Fitting a helical minibinder to an Asp23/Gls24 family protein

The site on this target, an Asp23/Gls24 family envelope stress response protein from Chloroflexota, poses a mixed chemical problem. Leucine, isoleucine and tyrosine side chains lie among charged residues and loops with exposed backbone. A binder has to cover the greasy groups without stranding the polar ones away from water or a hydrogen-bond partner.

Target sequence: MSETNPLGNIFVSHRAIASIAHMAAIESYGVVGLAAKNLAEDLANKIVKDPSKGVEVEFKDDGIIVDLYIIVEYGTRIKMVTSSVAENVRYQIEKWLELPVKEVNVHVRGLRISDTD

Starting binder, 94 residues: SAKMVKKLRKAIKIARVMLRQAISDYNDEEFDNAKIIKRLIDQVSKKLAKAAKMFKNAKSEKDLAKVLKALVQVFKTIEKLFDQIIGNGPPDNQ

The predicted pose of the binder on its target:
């Protein structure tokens, strides 16, 4: 049983958490992918190509905070999709890594009409 | 340039799709912050219409640069709008 202090849990990297969050998000209904954090900055900048992969992870004393920047299928209910993504991401992180998740914040940064099923 | 025109045309199409989605959610759901969401929808609508008109009338690279700046402001407002719909954004002073 691990301690609740995320700073002492060196078994888990940002990359591992980000990978699980990424997989959980793209497998969620209504999500077609991940996007850049800032749409306005992305439009303004011609050269910025290396996104944060659409997942940001922050370690806090009492758990981790995950921020996701997703592309949603047009015609879905935004609040329902984002709530479902947040629940799935939290579930998968806690299930596979047994880390306390303080927050999962989901942000919509794109919409697509295409159906990738 | 032809490349800039294509980029701006695509940006306008994306903004229209995002605005249409936001209006649909606003109409179909109940929100505690409905007044803020409606205000942001109106702001995006006005800014996008202006940017689209500027794009239609653009004749020079300087005109296209002005369209780009207008669209950056549209997308800044769209980001705030969607954050309010989700309930994740900080309170905006409106």
């Amino acid at each position: 049983m691990s301690e609740t202090n995320p700073l002492g849990n060196i078994f888990v990297s940002h990359r591992a958490i980000a990978s699980i969050a990424h997989m959980a998000a793209i497998e969620s209904y209504g999500v077609v992918g991940l996007a850049a954090k800032n749409l306005a900055e992305d439009l303004a900048n011609k050269i910025v190509k290396d996104p944060s992969k659409g997942v940001e992870v922050e370690f806090k004393d009492d758990g981790i905070i995950v921020d996701l920047y997703i592309i949603v299928e047009y015609g879905t209910r935004i609040k329902m999709v984002t709530s479902s993504v947040a629940e799935n991401v939290r579930y998968q992180i806690e299930k596979w890594l047994e880390l306390p998740v303080k927050e999962v914040n989901v942000h919509v940064r794109g919409l697509r009409i295409s159906d990738t099923d | 340039s032809a490349k800039m025109v294509k980029k701006l045309r695509k940006a306008i199409k994306i903004a229209r799709v995002m605005l249409r989605q936001a209006i649909s959610d606003y109409n179909d759901e109940e929100f505690d912050n409905a007044k803020i969401i409606k205000r942001l929808i109106d702001q995006v609508s006005k800014k996008l219409a202006k940017a689209a008109k500027m794009f239609k009338n653009a004749k020079s690279e300087k005109d296209l640069a002005k369209v780009l700046k207008a669209l950056v402001q549209v997308f800044k407002t769209i980001e705030k709008l969607f954050d309010q719909i989700i309930g994740n954004g900080p309170p905006d002073n409106q």

The binder meets the target mainly through helices 1 and 3. Each candidate is made from the running best and compared with it. All structures and effects on binding are a prediction model's presumably reasonable guesses, and none has been measured.

1. Lys7His + Lys76Gln underperforms the starting design in silico. Binder Lys7, in helix 1, lies against target Leu43 and hydrogen-bonds to its backbone, while Lys76, in helix 3, touches target Ala40. The candidate cannot be placed on the target with confidence, so its new contacts are unknown, and neither substitution can be blamed alone. Both lysines stay.

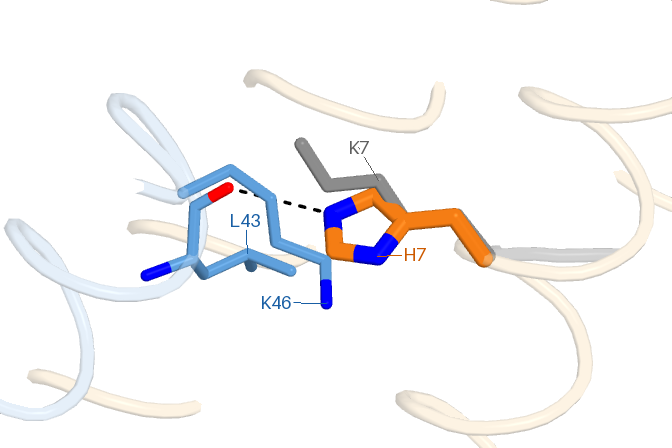
Lys7His near target Leu43 and Lys46, with the old side chain gray, the new one orange and target residues blue. The close-ups each come from a single predicted structure, whose polar contacts are dashed; a bond that most other predictions lack is treated as absent in the text.

2. Asp25Ser comes out behind in the prediction and is dropped. The helix 1 aspartate rests on target Ile78 and hydrogen-bonds to its backbone. With serine, no reliable arrangement of the complex emerges. A shorter, uncharged side chain may be unable to maintain that bond.

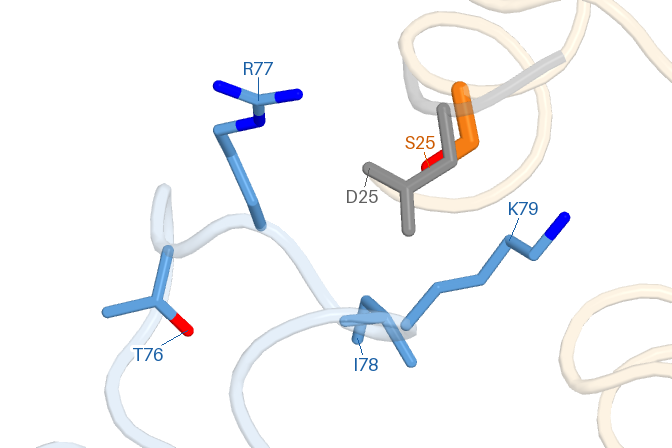
Asp25Ser beside target Thr76, Arg77, Ile78 and Lys79.

3. Phe82Tyr + Asn88Leu is superior by the score and becomes the running best. In helix 3, tyrosine preserves the ring's contacts with target Ile78 and Val108. In the following loop, leucine trades a hydrogen bond to the backbone of target Val106 for packing against Asn105 and His107. Binder Ile86 loses touch with target Ile78 and Val108. The new loop packing may outweigh these losses, but the two substitutions' contributions cannot be separated.

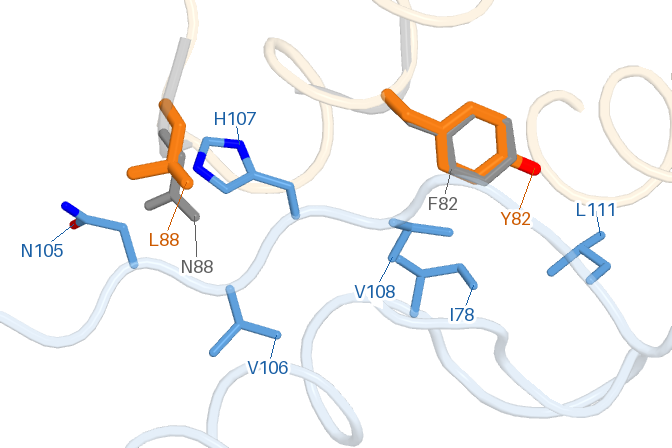
Phe82Tyr + Asn88Leu with target Ile78, Asn105, His107 and Val108.

4. Asp83Phe + Leu88Phe is inferior by the score, and neither is kept. Asp83, in helix 3, makes a hydrogen bond to target His107 and a salt bridge to Arg109, whereas phenylalanine finds no lasting partner. Phe88 adds target Val106 to leucine's contacts, and helix 1 gains contacts with target Arg77 and Arg109. These gains plausibly fail to repay the loss of aspartate's polar pairings.

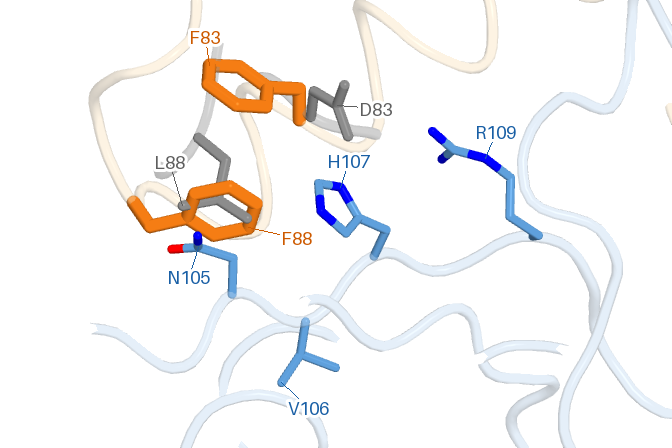
Asp83Phe + Leu88Phe with target Asn105, Val106, His107 and Arg109.

5. Arg9Lys + Arg39Lys comes out about level in the prediction, leaving the running best unchanged. These positions, in helices 1 and 2, have no persistent contact with the target before or after, and both keep their positive charge.

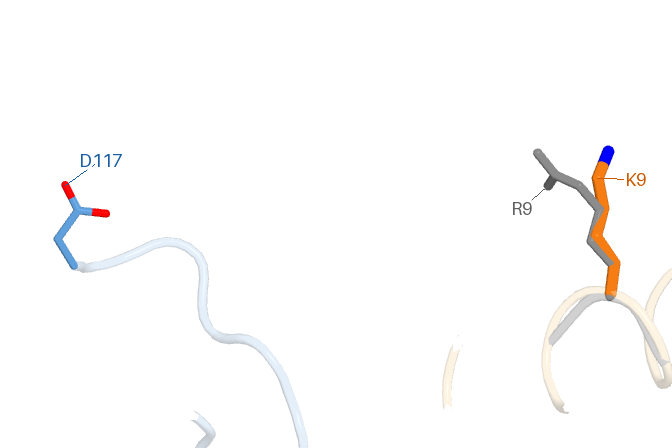
Arg9Lys shown with target Asp117.

6. Ile14Gln outperforms the running best in silico and is carried forward. The helix 1 isoleucine leans on target Ile113, while glutamine instead hydrogen-bonds to the backbone of Leu111. Binder Arg20 loses its packing with target Tyr74. The likely lesson is that an amide satisfying exposed loop backbone can be worth more than a hydrophobic contact.

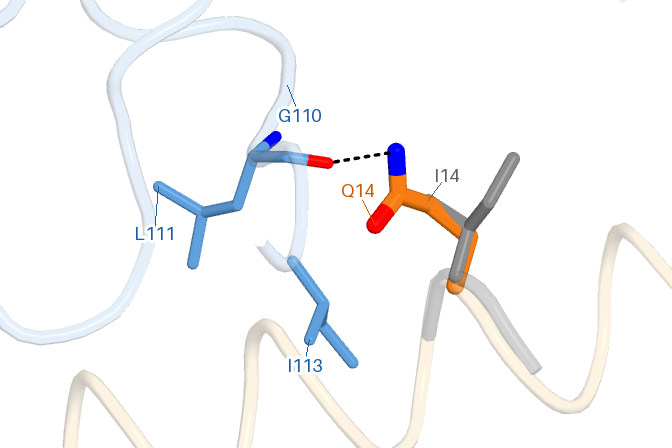
Ile14Gln beside target Gly110, Leu111 and Ile113.

7. With Asp25Glu + Leu88Arg, the candidate falls behind in the prediction and is set aside. Glutamate retains aspartate's packing and backbone bond with target Ile78. Arginine still lies against target Asn105 and adds hydrogen bonds to it and to the Val104 backbone, but gives up His107. The contacts do not readily explain the result, though ordering longer, flexible side chains may carry a cost.

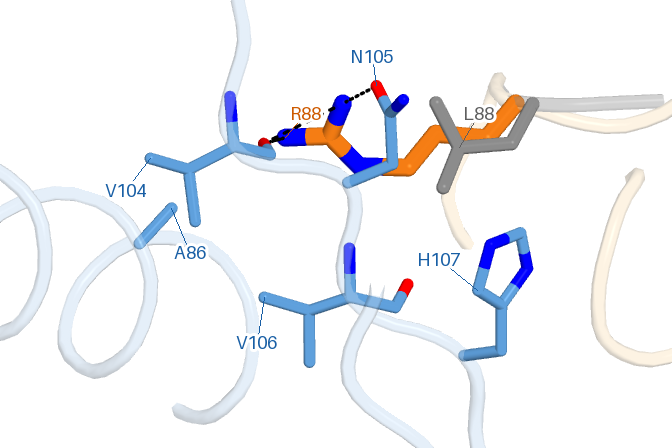
Leu88Arg near target Val104, Asn105 and His107.

8. Tyr82Gln is far inferior by the score, so tyrosine stays. Where the ring sits against target Ile78 and Val108, glutamine only grazes Val108 and Arg109. Binder Asp25 also loses its bond to the target Ile78 backbone, and binder Ile86 parts from target Thr82. This suggests that the ring both covers a hydrophobic patch and supports the contacts around it.

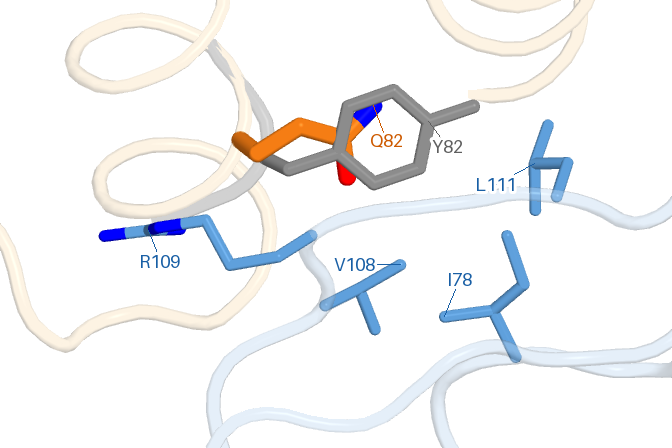
Tyr82Gln among target Ile78, Val108, Arg109 and Leu111.

9. Val17Leu + Tyr82Arg underperforms by a wide margin in silico and is discarded. In helix 1, Leu17 keeps target Tyr74 and Ile113 but loses Leu111. Arg82 merely brushes target Ile78, Val108 and Arg109. Despite new contacts elsewhere, including a salt bridge from binder Glu29 to target Lys79, binder Gln21 and Asp25 lose their backbone bonds to target Thr76 and Ile78. Given the previous candidate, the missing ring is the likelier cause.

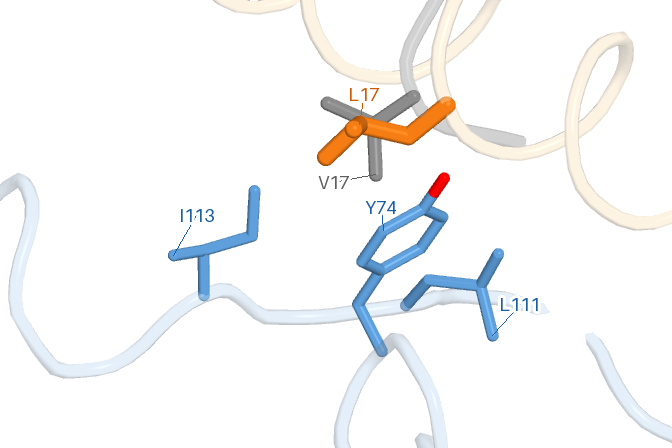
Val17Leu facing target Tyr74, Leu111 and Ile113.

10. Arg20Ala roughly ties by the score and is not adopted. At this stage the helix 1 arginine hardly reaches target Tyr74, and the same holds for alanine, so there seems little to lose. A new contact between binder Met18 and target Arg109 brings no evident benefit.

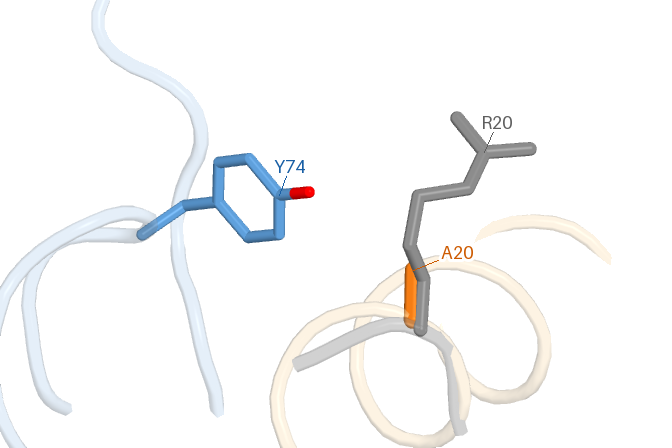
Arg20Ala near target Tyr74.

11. Val72Lys comes out ahead in the prediction and joins the running best. This helix 3 position shifts its contact from target Ala40 to Leu43, while binder Lys7 loses its packing and backbone bond with that leucine. No salt bridge appears, so the gain may come from lysine's long hydrocarbon stem, which can cover a leucine while leaving the charge in water.

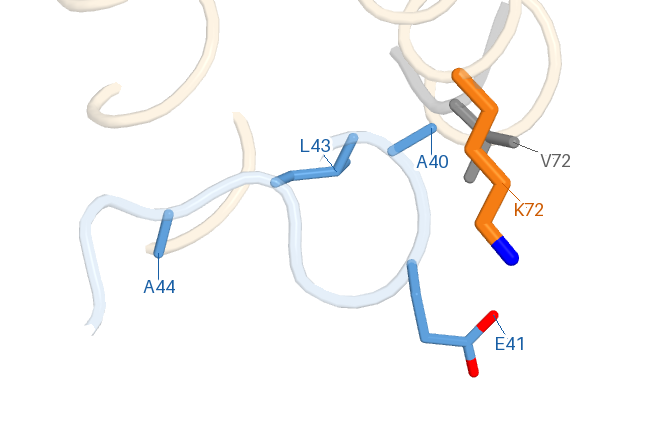
Val72Lys beside target Ala40, Glu41, Leu43 and Ala44.

12. Ile86Glu makes little difference in silico, and isoleucine remains. Both residues, late in helix 3, touch target Thr82 and hydrogen-bond through their own backbone to Lys79. Glutamate adds packing with target His107 and Val108 and a bond to the Val108 backbone. The cost of stripping water from a carboxylate may cancel these additions.

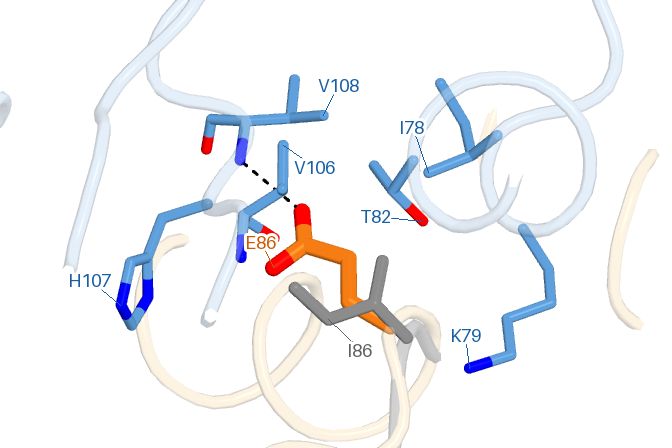
Ile86Glu with target Lys79, Thr82, His107 and Val108.

13. Val17Ile + Phe75Leu proves superior by the score, and both are kept. Position 17 still meets target Tyr74, Leu111 and Ile113, and position 75, in helix 3, still meets Leu39, Ala40 and Leu43. Binder Lys7 regains its packing with target Leu43. A better fit between the same hydrophobic partners is a reasonable inference, although neither substitution can take the credit alone.

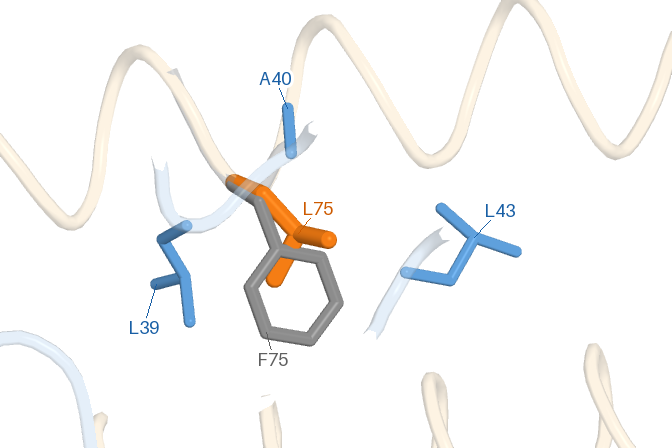
Phe75Leu against target Leu39, Ala40 and Leu43.

14. Ile86Ala outperforms the running best in silico and replaces it. Alanine touches target Thr82 just as isoleucine does, so the contacts do not explain the gain. Since the larger glutamate only tied, a small residue that favors helix formation may sit more comfortably here.

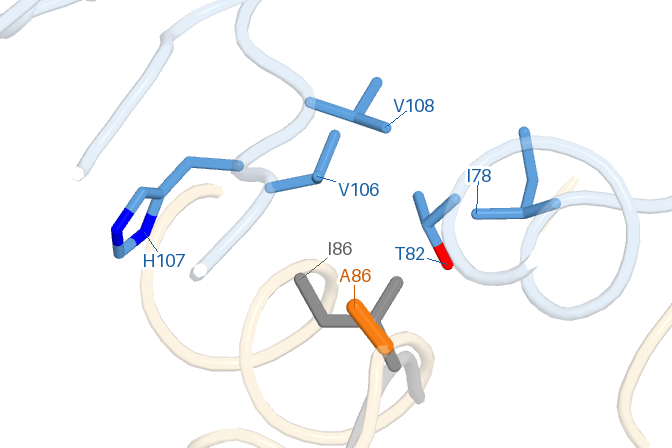
Ile86Ala near target Ile78, Thr82 and Val108.

15. For Glu79Asp, the prediction is essentially unchanged, and glutamate is retained. In helix 3, Glu79 hydrogen-bonds to the backbone of target Leu39 and Ala40 and lies against Leu39 and Arg109. Aspartate loses the Ala40 bond but gains a salt bridge to Arg109, while binder Lys72 picks up contact with target Ala40. The exchange appears to be about even.

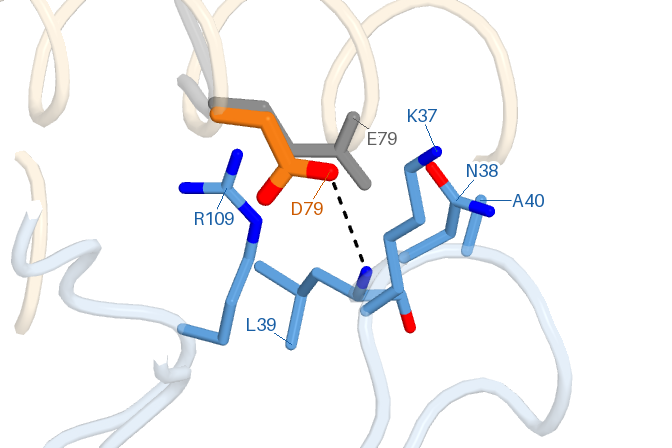
Glu79Asp with target Leu39, Ala40 and Arg109.

16. Lys13Ile is on a par with the running best by the score and is not taken up. Although it neighbors binder Gln14 in helix 1, neither side chain engages the target steadily, so the added hydrophobic surface apparently has nothing to cover there.

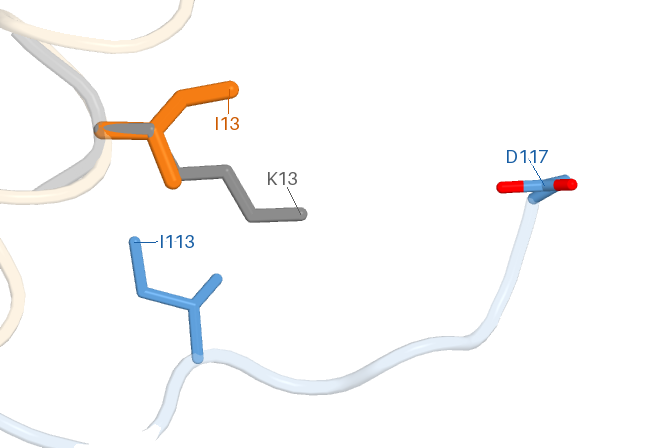
Lys13Ile shown with target Ile113 and Asp117.

17. Ser45Ala performs about the same in silico, so serine stays. The position lies in helix 2, away from the interface, and neither residue has a stable contact with the target.

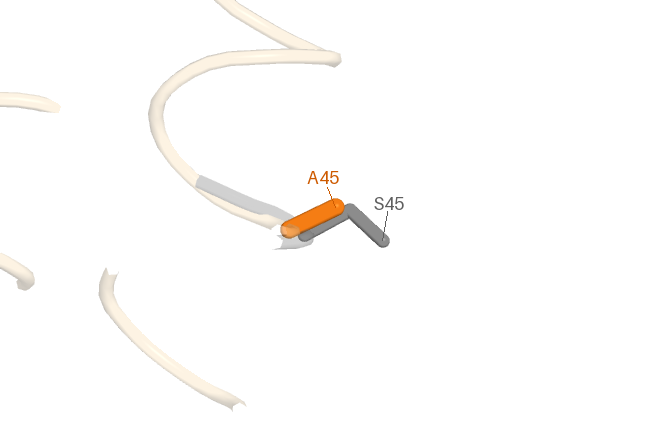
Ser45Ala, with no target residue close enough to be drawn.

18. Glu79Phe comes out roughly even in the prediction and is not kept. The ring preserves packing with target Leu39 and Arg109 but cannot make glutamate's backbone bonds. Binder Leu71 gains contact with target Leu43, while binder Met18 and Leu75 lose target Leu39 and Ala40, respectively. Together with the aspartate result, this suggests that the packing shared by all three residues may matter more than any particular hydrogen bond.

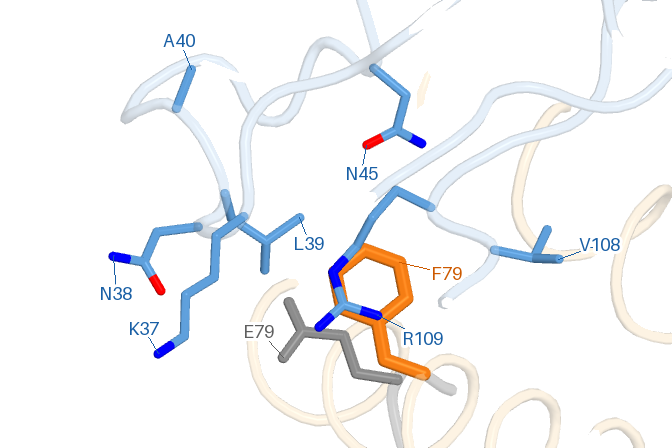
Glu79Phe near target Asn38, Leu39, Ala40 and Arg109.

The overall best is candidate 14, which carries Ile14Gln + Val17Ile + Val72Lys + Phe75Leu + Phe82Tyr + Ile86Ala + Asn88Leu. It comes out far ahead of the start in the prediction, and its interface is modelled with confidence.

Final sequence: SAKMVKKLRKAIKQARIMLRQAISDYNDEEFDNAKIIKRLIDQVSKKLAKAAKMFKNAKSEKDLAKVLKALKQVLKTIEKLYDQIAGLGPPDNQ

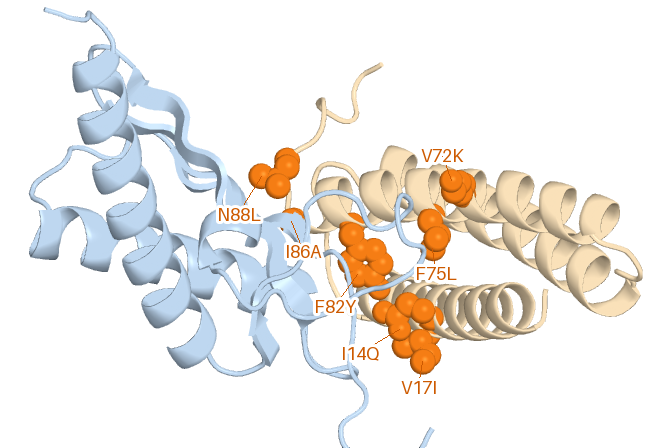
The whole final complex, with the target pale blue, the binder pale orange and the side chains that differ from the start as orange spheres.

For this target, the predictions most clearly favor an aromatic ring at binder position 82, over target Ile78 and Val108. They also favor aliphatic cover on the target's loops: Ile17 against target Tyr74, Leu111 and Ile113, and Leu75 with the long Lys72 side chain around target Leu43. Binder Met18 lies between target Leu39 and Leu111 but was never varied. Alanine is preferred at position 86, and Leu88 packs along target Asn105 and His107, though the evidence for positions 17, 75 and 88 comes only from paired substitutions.

The favored polar side chains have defined partners, often in the target's backbone. Binder Gln14 bonds to Leu111, the untested Gln21 to Gly75 and Thr76, and Asp25 to Ile78, while binder Asp83 pairs with the side chains of target His107 and Arg109. Position 79 accepts either an acid or a phenyl ring, and substitutions with little or no target contact change little.

The predictions argue against a flexible polar residue at position 82, against serine at 25 and, less directly, against replacing the acid at 83 with a hydrophobic ring. They also caution against adding contacts for their own sake, since several candidates gain contacts without any improvement in predicted binding.